# Fitting a helical minibinder to UDP-N-acetyl-D-mannosamine dehydrogenase

This site on UDP-N-acetyl-D-mannosamine dehydrogenase poses a mixed chemical problem. Hydrophobic side chains from helices, strands and loops lie beside both acidic and basic ones, so a binder must cover a greasy surface while accommodating the charges around it. Nothing here is measured experimentally: all structures and binding outcomes are computational predictions.

Target sequence: MKLFLQAKTFTKNNNSFGKAFLLKKRFVIKGSKVLIMGLTYKENVPDTRESSVKEMIKVLKDFGVDVYGYDPLLTKEEIEGFGVKARDNLNAKVDCVITAVGHDEFRRMGLEDLIGRMNSKPVLIDVRGLFDGEETKRKGFYYKEL

Starting binder, 93 residues: SDFAEVLRRVLRRVEEAARSTDSEAAAELAELLRSIDPDRLDEAIESGTIPFGALRRALRRLKRDLEAEGRDADLAEVRVLLIILEAQDAREQ

A model of the two together, with the target as the first chain:
């Protein structure tokens, strides 16, 4: 018996619970909408050279994610040059927001500004630690600082 | 299934990242992946035998190793793999 298969895993108790859990795992990343906030190399500087966000976008698109971008320091054309759709082309709510760069504008932003753009069960991936995790979870987000 | 196909692709990329990194986290990921048959993912998903928690924890440690080493491209990829795995968890909660 393998250690990683022991008591720390979910107990597969009854078929109805197991089926409900497995049905929820049918989430397919293809076609989900992700908004990346911040595209520059570093905060508060409009330099896009060597931005690691380019690789993040490449991998997301490889999985069929519908990727949108916003950066207050960049023009729409510069944003689209990353291979993403500009945020102002959104005509639907997003499933996930990634705060990839810690621009001052984002540090001043409230969670209410994000909630209005997001579907139910919103996911916030906070690469730069811009938000308080407990407050964010209380507002209904699935929150991770990655 | 569609989820199994996504998971297969995630696990393949995790294996490649682990192979390219000399760390305790990479070794743990390699060990976890040896217990998963990529040809039987639908069965493993339905039976709940995939160690998602252990995979996420080890991948987070790998993320920290890559960050400390300044390996920005690999770090960006691992972040996305974690996002995909975390997004699956979010839908189940």
């Amino acid at each position: 018996m393998k250690l990683f298969l022991q008591a720390k895993t979910f107990t597969k108790n009854n078929n109805s619970f197991g089926k409900a859990f497995l049905l929820k795992k049918r989430f397919v990343i293809k076609g989900s909408k992700v908004l990346i906030m911040g595209l520059t190399y570093k905060e508060n500087v409009p330099d896009t050279r060597e931005s690691s966000v380019k690789e993040m976008i490449k991998v997301l698109k490889d999985f069929g994610v519908d990727v949108y971008g916003y950066d207050p320091l960049l023009t729409k054309e510069e944003i689209e040059g990353f291979g993403v759709k500009a945020r102002d082309n959104l005509n639907a709510k997003v499933d996930c927001v990634i705060t990839a760069v810690g621009h001052d504008e984002f540090r001043r932003m409230g969670l209410e500004d994000l909630i209005g753009r997001m579907n139910s069960k919103p996911v916030l991936i906070d690469v730069r630690g811009l938000f308080d995790g407990e407050e964010t979870k209380r507002k209904g987000f699935y929150y991770k600082e990655l | 299934s569609d989820f199994a196909e996504v998971l297969r692709r995630v696990l393949r990329r995790v294996e490649e990242a682990a192979r390219s990194t000399d760390s305790e986290a990479a070794a743990e990921l390699a060990e976890l992946l040896r217990s998963i048959d990529p040809d039987r993912l639908d069965e493993a998903i339905e039976s709940g035998t995939i160690p998602f928690g252990a995979l996420r924890r080890a991948l987070r440690r790998l993320k920290r190793d890559l960050e400390a080493e300044g390996r920005d491209a690999d770090l960006a990829e691992v972040r996305v793999l974690l996002i995909i795995l975390e997004a699956q968890d979010a839908r189940e909660q």

The binder's helix 5 lies across the site, while its helix 1 runs beside target D62 and F63. Each step edits the working design, the best binder so far, and is compared with it. Edited positions always belong to the binder.

## Helix 5 and the start of helix 1

Step 1 changes I to V at position 83, where isoleucine packs against the target's strand residues I98 and I125. Predicted affinity is much lower, and no reliable binding pose emerges. Valine is one carbon shorter and may fail to fill this hydrophobic space. The edit is dropped.

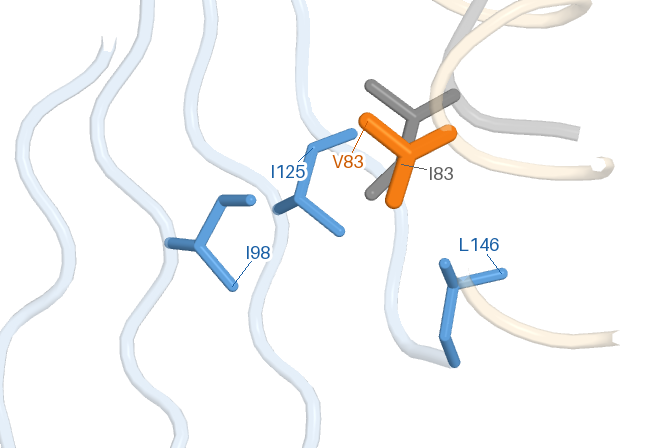
I to V at position 83 near target I98, I125 and L146, with the old side chain gray, the new one orange and target residues blue. These views use one predicted model apiece and draw its polar contacts as dashes; some don't hold up in repeat predictions, and the text doesn't count them.

Step 2 changes L to Y at position 75, a helix 5 residue with no stable hold on the target. The modelled interaction gets far weaker, again without a trustworthy pose, so leucine stays. Contacts do not explain this, though a bulky ring could disturb the binder's own packing.

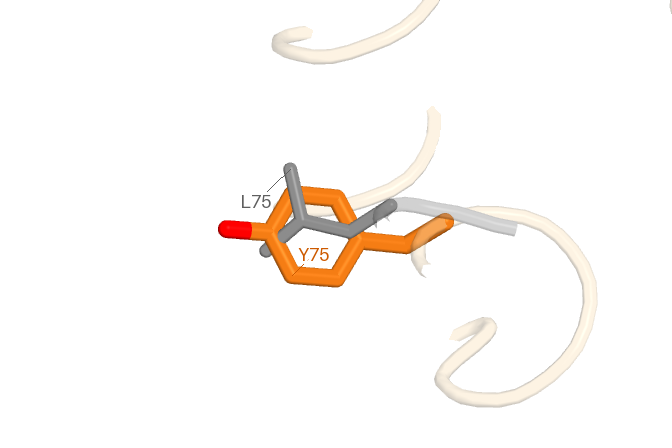
L to Y at position 75, with no target residue close enough to draw.

Step 3 pairs F to D at position 3 with I to L at position 83. F3 rests on target K25, and I83 on target I98 and I125. The pair outperforms the working design in silico, and both edits are carried forward. In the shifted pose, D3 has no consistent partner, L83 keeps target I125, and binder R79 gains packing on target L146, although binder K63 loses its hydrogen bond there. Leucine preserves isoleucine's volume with different branching, which may suit the strands, but neither edit can be credited alone.

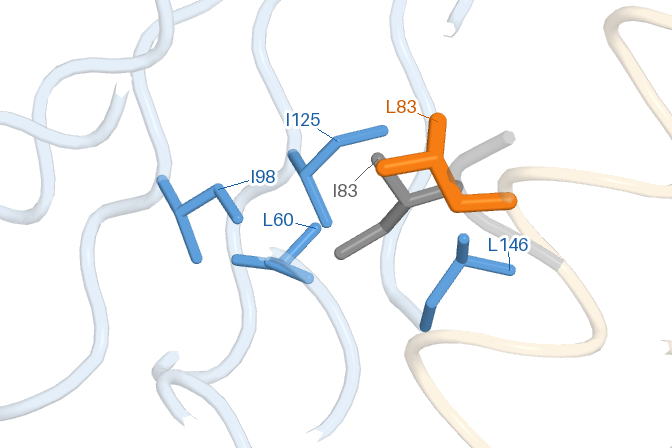
I to L at position 83, with target L60, I98, I125 and L146.

Step 4 combines D to Y at position 3, which lacks a regular contact, with A to D at position 87, which packs on target F27 and I29. Predicted affinity is essentially unchanged, and neither edit is kept. The binder repositions, with Y3 grazing target R26 and F27. D87 makes a backbone-mediated hydrogen bond with target Y142 while binder E86 loses its bond to that residue, so gains and losses may cancel.

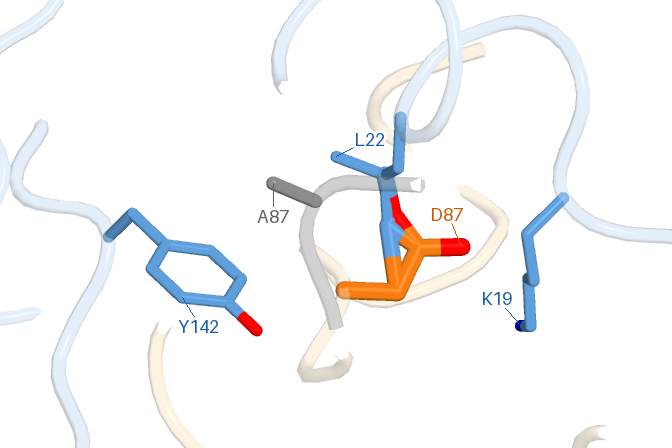
A to D at position 87, with the old binder overlaid on the new pose and target K19, L22 and Y142 drawn.

Step 5 makes two edits, V to F at position 80 and A to F at position 87. V80 sits against target M56, V59 and L60, and A87 against target F27 and I29. The result underperforms badly in silico and is discarded. F80 trades target L60 for E55, while F87 reaches target I29, S32, V34 and C96. Binder R9 and R13 lose their hydrogen bond and salt bridge, respectively, to target D62. One or both rings probably lever the binder out of place.

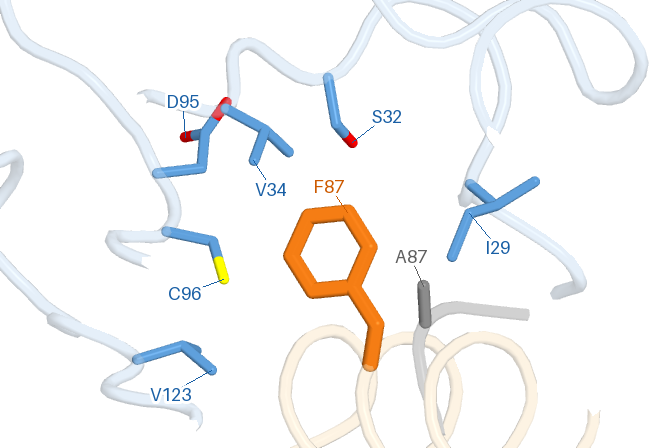
A to F at position 87, with the old binder overlaid on the new pose and target I29, S32, V34 and C96 among the residues drawn.

## Charged positions around the hydrophobic patch

Step 6 changes R to L at position 79. The arginine packs on target V127 and L146 and hydrogen-bonds to the L146 backbone, despite the like charge of target R128 nearby. The modelled interaction weakens sharply, so arginine remains. Leucine packs on target M56, V127 and L146 in a shifted pose, but its side chain cannot donate a hydrogen bond. That bond seems worth more than relief from charge repulsion.

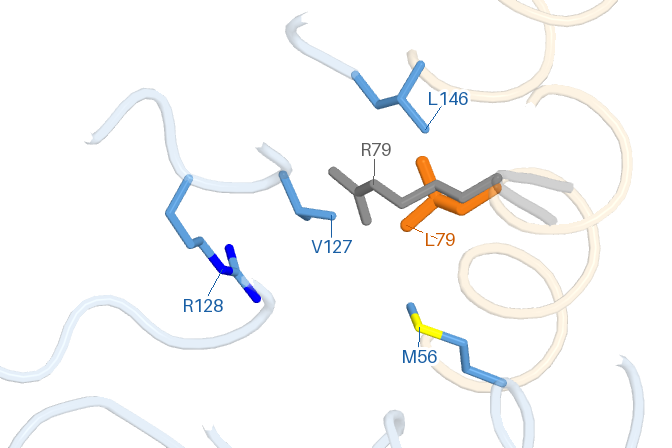
R to L at position 79, with target M56, V127, R128 and L146.

In step 7 the edit is E to H at position 77, where glutamate lies on target V59 and close to the similarly charged target E55. Predicted affinity falls a long way, and the edit is rejected. Histidine touches both residues, but the pose moves, separating binder L81 from target F63 and binder I84 from target I29. A rigid ring may fit here less easily than a flexible chain.

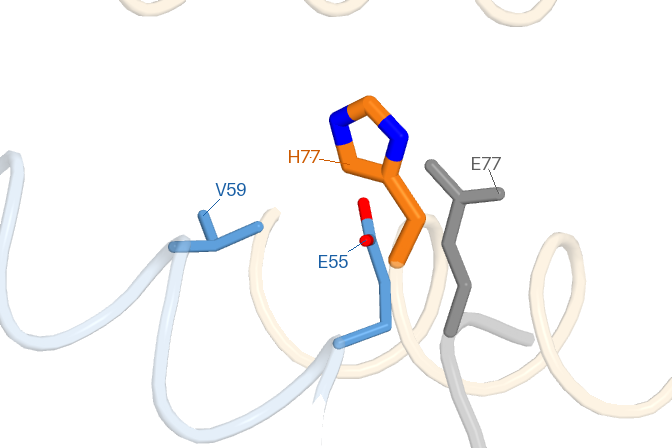
E to H at position 77, with target E55 and V59.

Step 8 joins R to K at position 79 with A to H at position 87. R79 holds target V127 and L146, and A87 meets target F27 and I29. This variant strongly underperforms in silico and is set aside. K79 only brushes its former partners, H87 retains just target I29, and binder A76 leaves target M56 as the pose changes. Lysine's shorter reach, histidine's bulk or both could be responsible.

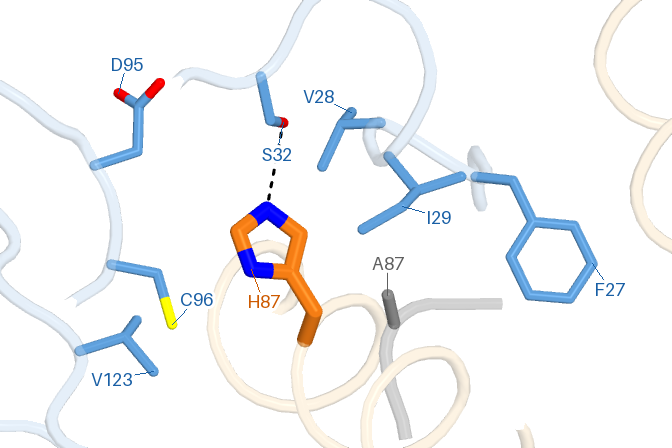
A to H at position 87, with target F27, I29, S32 and C96 among the residues drawn.

Step 9 changes E to R at position 92, in the binder's tail, which has no lasting contact at this position in the working design. The modelled interaction holds level, and glutamate stays. Although the pose shifts, arginine finds no partner either, which probably explains why reversing the charge matters so little.

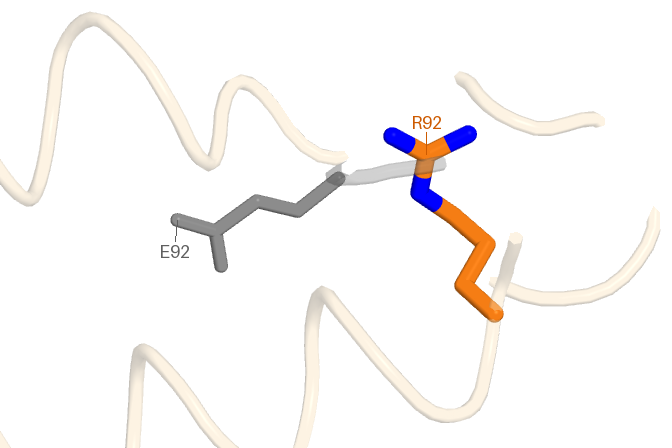
E to R at position 92, with the old binder overlaid on the new pose and no target residue close enough to draw.

Step 10 changes R to N at position 79, replacing the residue that packs on target V127 and bonds to target L146. Predicted affinity is far lower, so the edit is not adopted. Asparagine touches only L146, and binder L82 loses that residue. Binder K63 regains its hydrogen bond to the L146 backbone, evidently without making up the loss. Polarity seems insufficient without length.

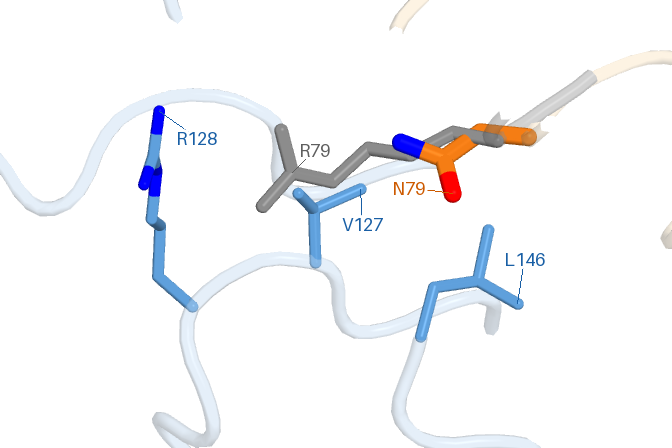
R to N at position 79, with target V127, R128 and L146.

Step 11 tries D to H at position 3, where aspartate has no persistent target contact. The variant performs about equally in silico, and D3 remains. The pose shifts, but histidine is just as unengaged, suggesting a tolerant position at the edge of the interface.

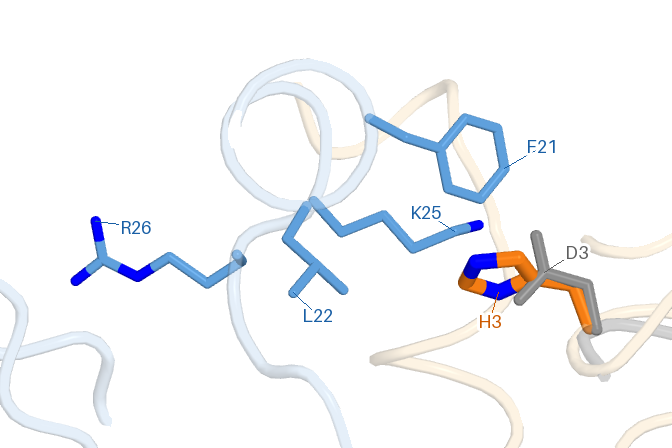
D to H at position 3, with target F21, L22, K25 and R26.

Step 12 changes R to A at position 79, removing most of the side chain that spans target V127 and L146. The modelled interaction gets much weaker, and arginine is retained. Alanine scarcely reaches L146, and binder A73 and A76 slip off target E55, even as binder K63 recovers its bond to L146. Arginine may therefore help position the whole helix.

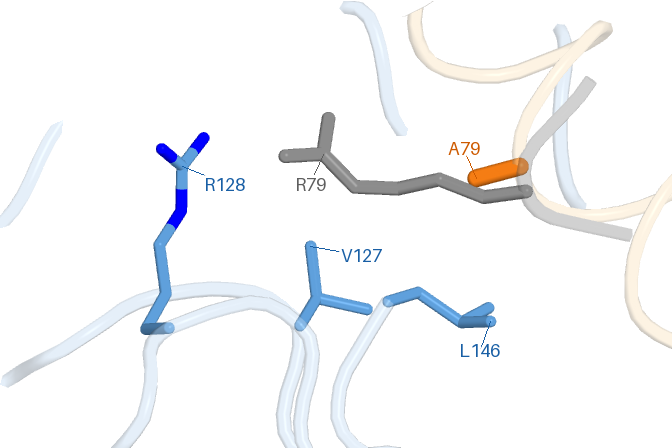
R to A at position 79, with target V127, R128 and L146.

Step 13 combines E to D at position 77, beside target E55 and V59, with R to K at position 79, beside target V127 and L146. Predicted affinity drops steeply, no dependable pose is found, and both edits are dropped. Each preserves charge while shortening the side chain. Their effects cannot be separated, but matching the charges is apparently not enough.

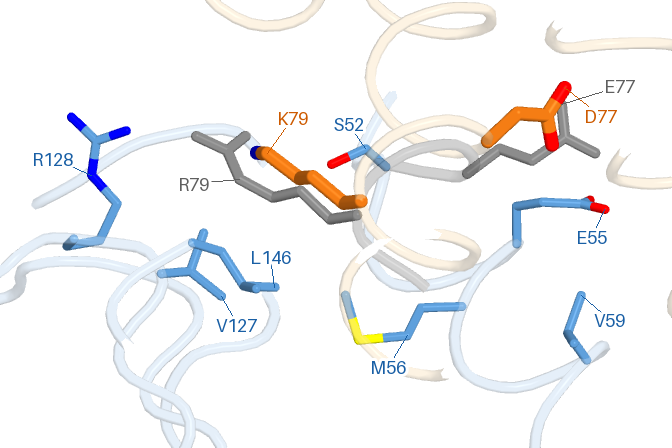
E to D at position 77 and R to K at position 79, with target E55, M56, V59, V127, R128 and L146 among the residues drawn.

## Flanking helices and the far end of helix 5

Step 14 changes R to K at position 60, a helix 4 residue close to the positive charge of target K144. Predicted affinity stays about the same, and the working design is unchanged. In the adjusted pose, lysine has no regular target contact, suggesting that the repulsion costs little.

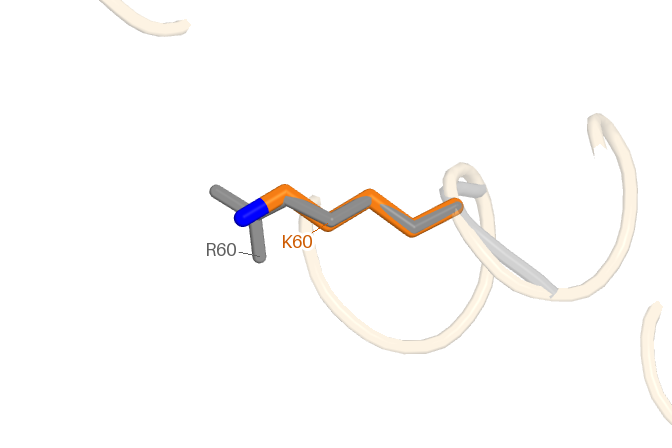
R to K at position 60, with the old binder overlaid on the new pose and no target residue close enough to draw.

Step 15 pairs R to I at position 9 with A to G at position 90. R9 packs on target D62 and F63, forming a salt bridge and a hydrogen bond to the backbone of D62, while A90 has no steady partner. The modelled interaction gets weaker, and neither edit is kept. I9 keeps only target F63, which binder R13 loses, and G90 remains unengaged. Losing the polar grip on D62 is a plausible cause, though glycine's flexibility could contribute.

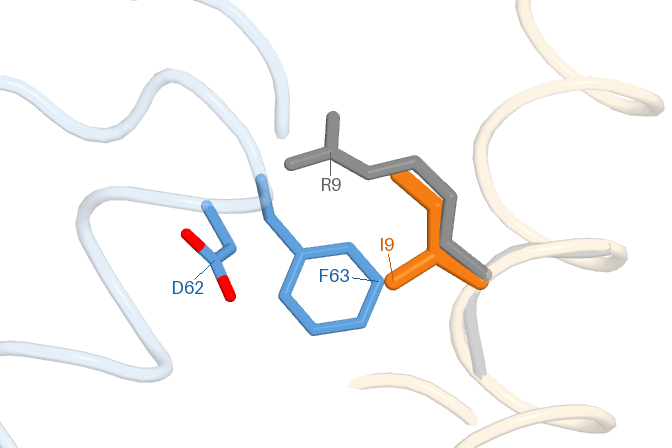
R to I at position 9, with the old binder overlaid on the new pose and target D62 and F63 drawn.

Step 16 changes R to S at position 91, where arginine only grazes target K25. Predicted affinity is higher, and the edit joins the working design. Serine makes no stable contact itself, but the pose shifts and binder L83 gains packing on target C96. Removing a long, positive side chain beside the target's basic loop may let helix 5 settle more closely.

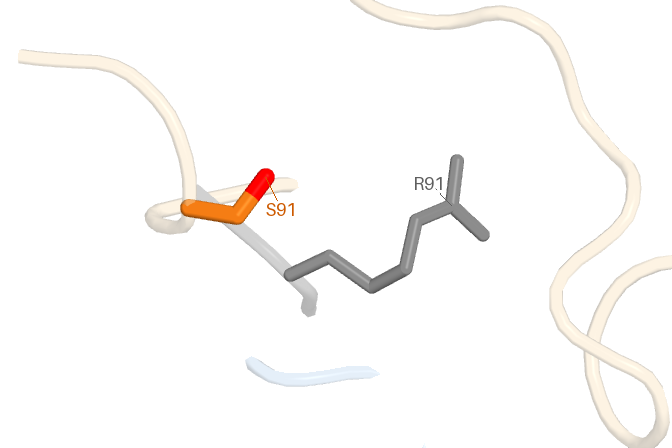
R to S at position 91, with the old binder overlaid on the new pose and no target residue close enough to draw.

Step 17 combines L to Y at position 75, which has no steady partner, with Q to Y at position 88, which lightly touches target K25. The pair underperforms by a wide margin in silico and is discarded. Y88 packs on target L23, K25 and I29, while Y75 stays unengaged. The displaced binder loses contacts from its K63, A76 and L83 to target L146, M56 and C96, respectively. Since Y75 alone is damaging in step 2, Y88 need not be to blame.

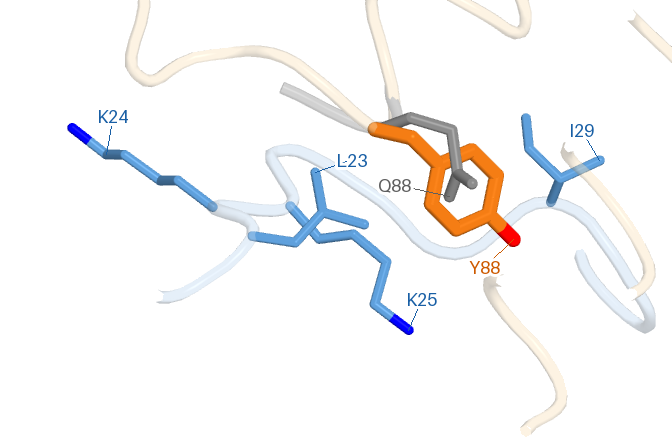
Q to Y at position 88, with target L23, K24, K25 and I29.

## The whole interface

The best design comes from step 16 and carries F to D at position 3, I to L at position 83 and R to S at position 91. Its predicted affinity is far higher than the starting binder's, and its interface is modelled with confidence. In this model, D3 also forms a salt bridge with target K25.

Final binder: SDDAEVLRRVLRRVEEAARSTDSEAAAELAELLRSIDPDRLDEAIESGTIPFGALRRALRRLKRDLEAEGRDADLAEVRVLLLILEAQDASEQ

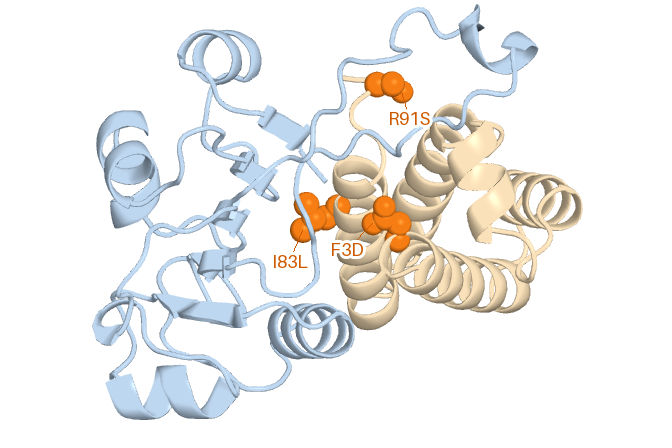
The final complex, with the target pale blue, the binder pale orange and side chains that differ from the start shown as orange spheres.

The predictions favor an aliphatic face on helix 5. Binder V80 covers target M56, V59 and L60, binder L83 meets target F27, C96 and I125, and binder L81 and I84 share target F63. Small A87 fits beside target F27 and I29. It seems best to avoid shrinking position 83 to valine and to be wary of rings at 75, 77, 80 and 87, although those at 80 and 87 appear only alongside other edits.

Around that face, the models favor long polar side chains. Position 79 wants arginine, which combines packing on target V127 with a hydrogen bond to the backbone of target L146. Glutamate is preferred at 77, and binder R9 and R13 hold target D62 and F63. At the margins, positions 3, 60 and 92 tolerate the alternatives tried, while 91, near the target's basic loop, is predicted to do better with a small, neutral serine than with arginine.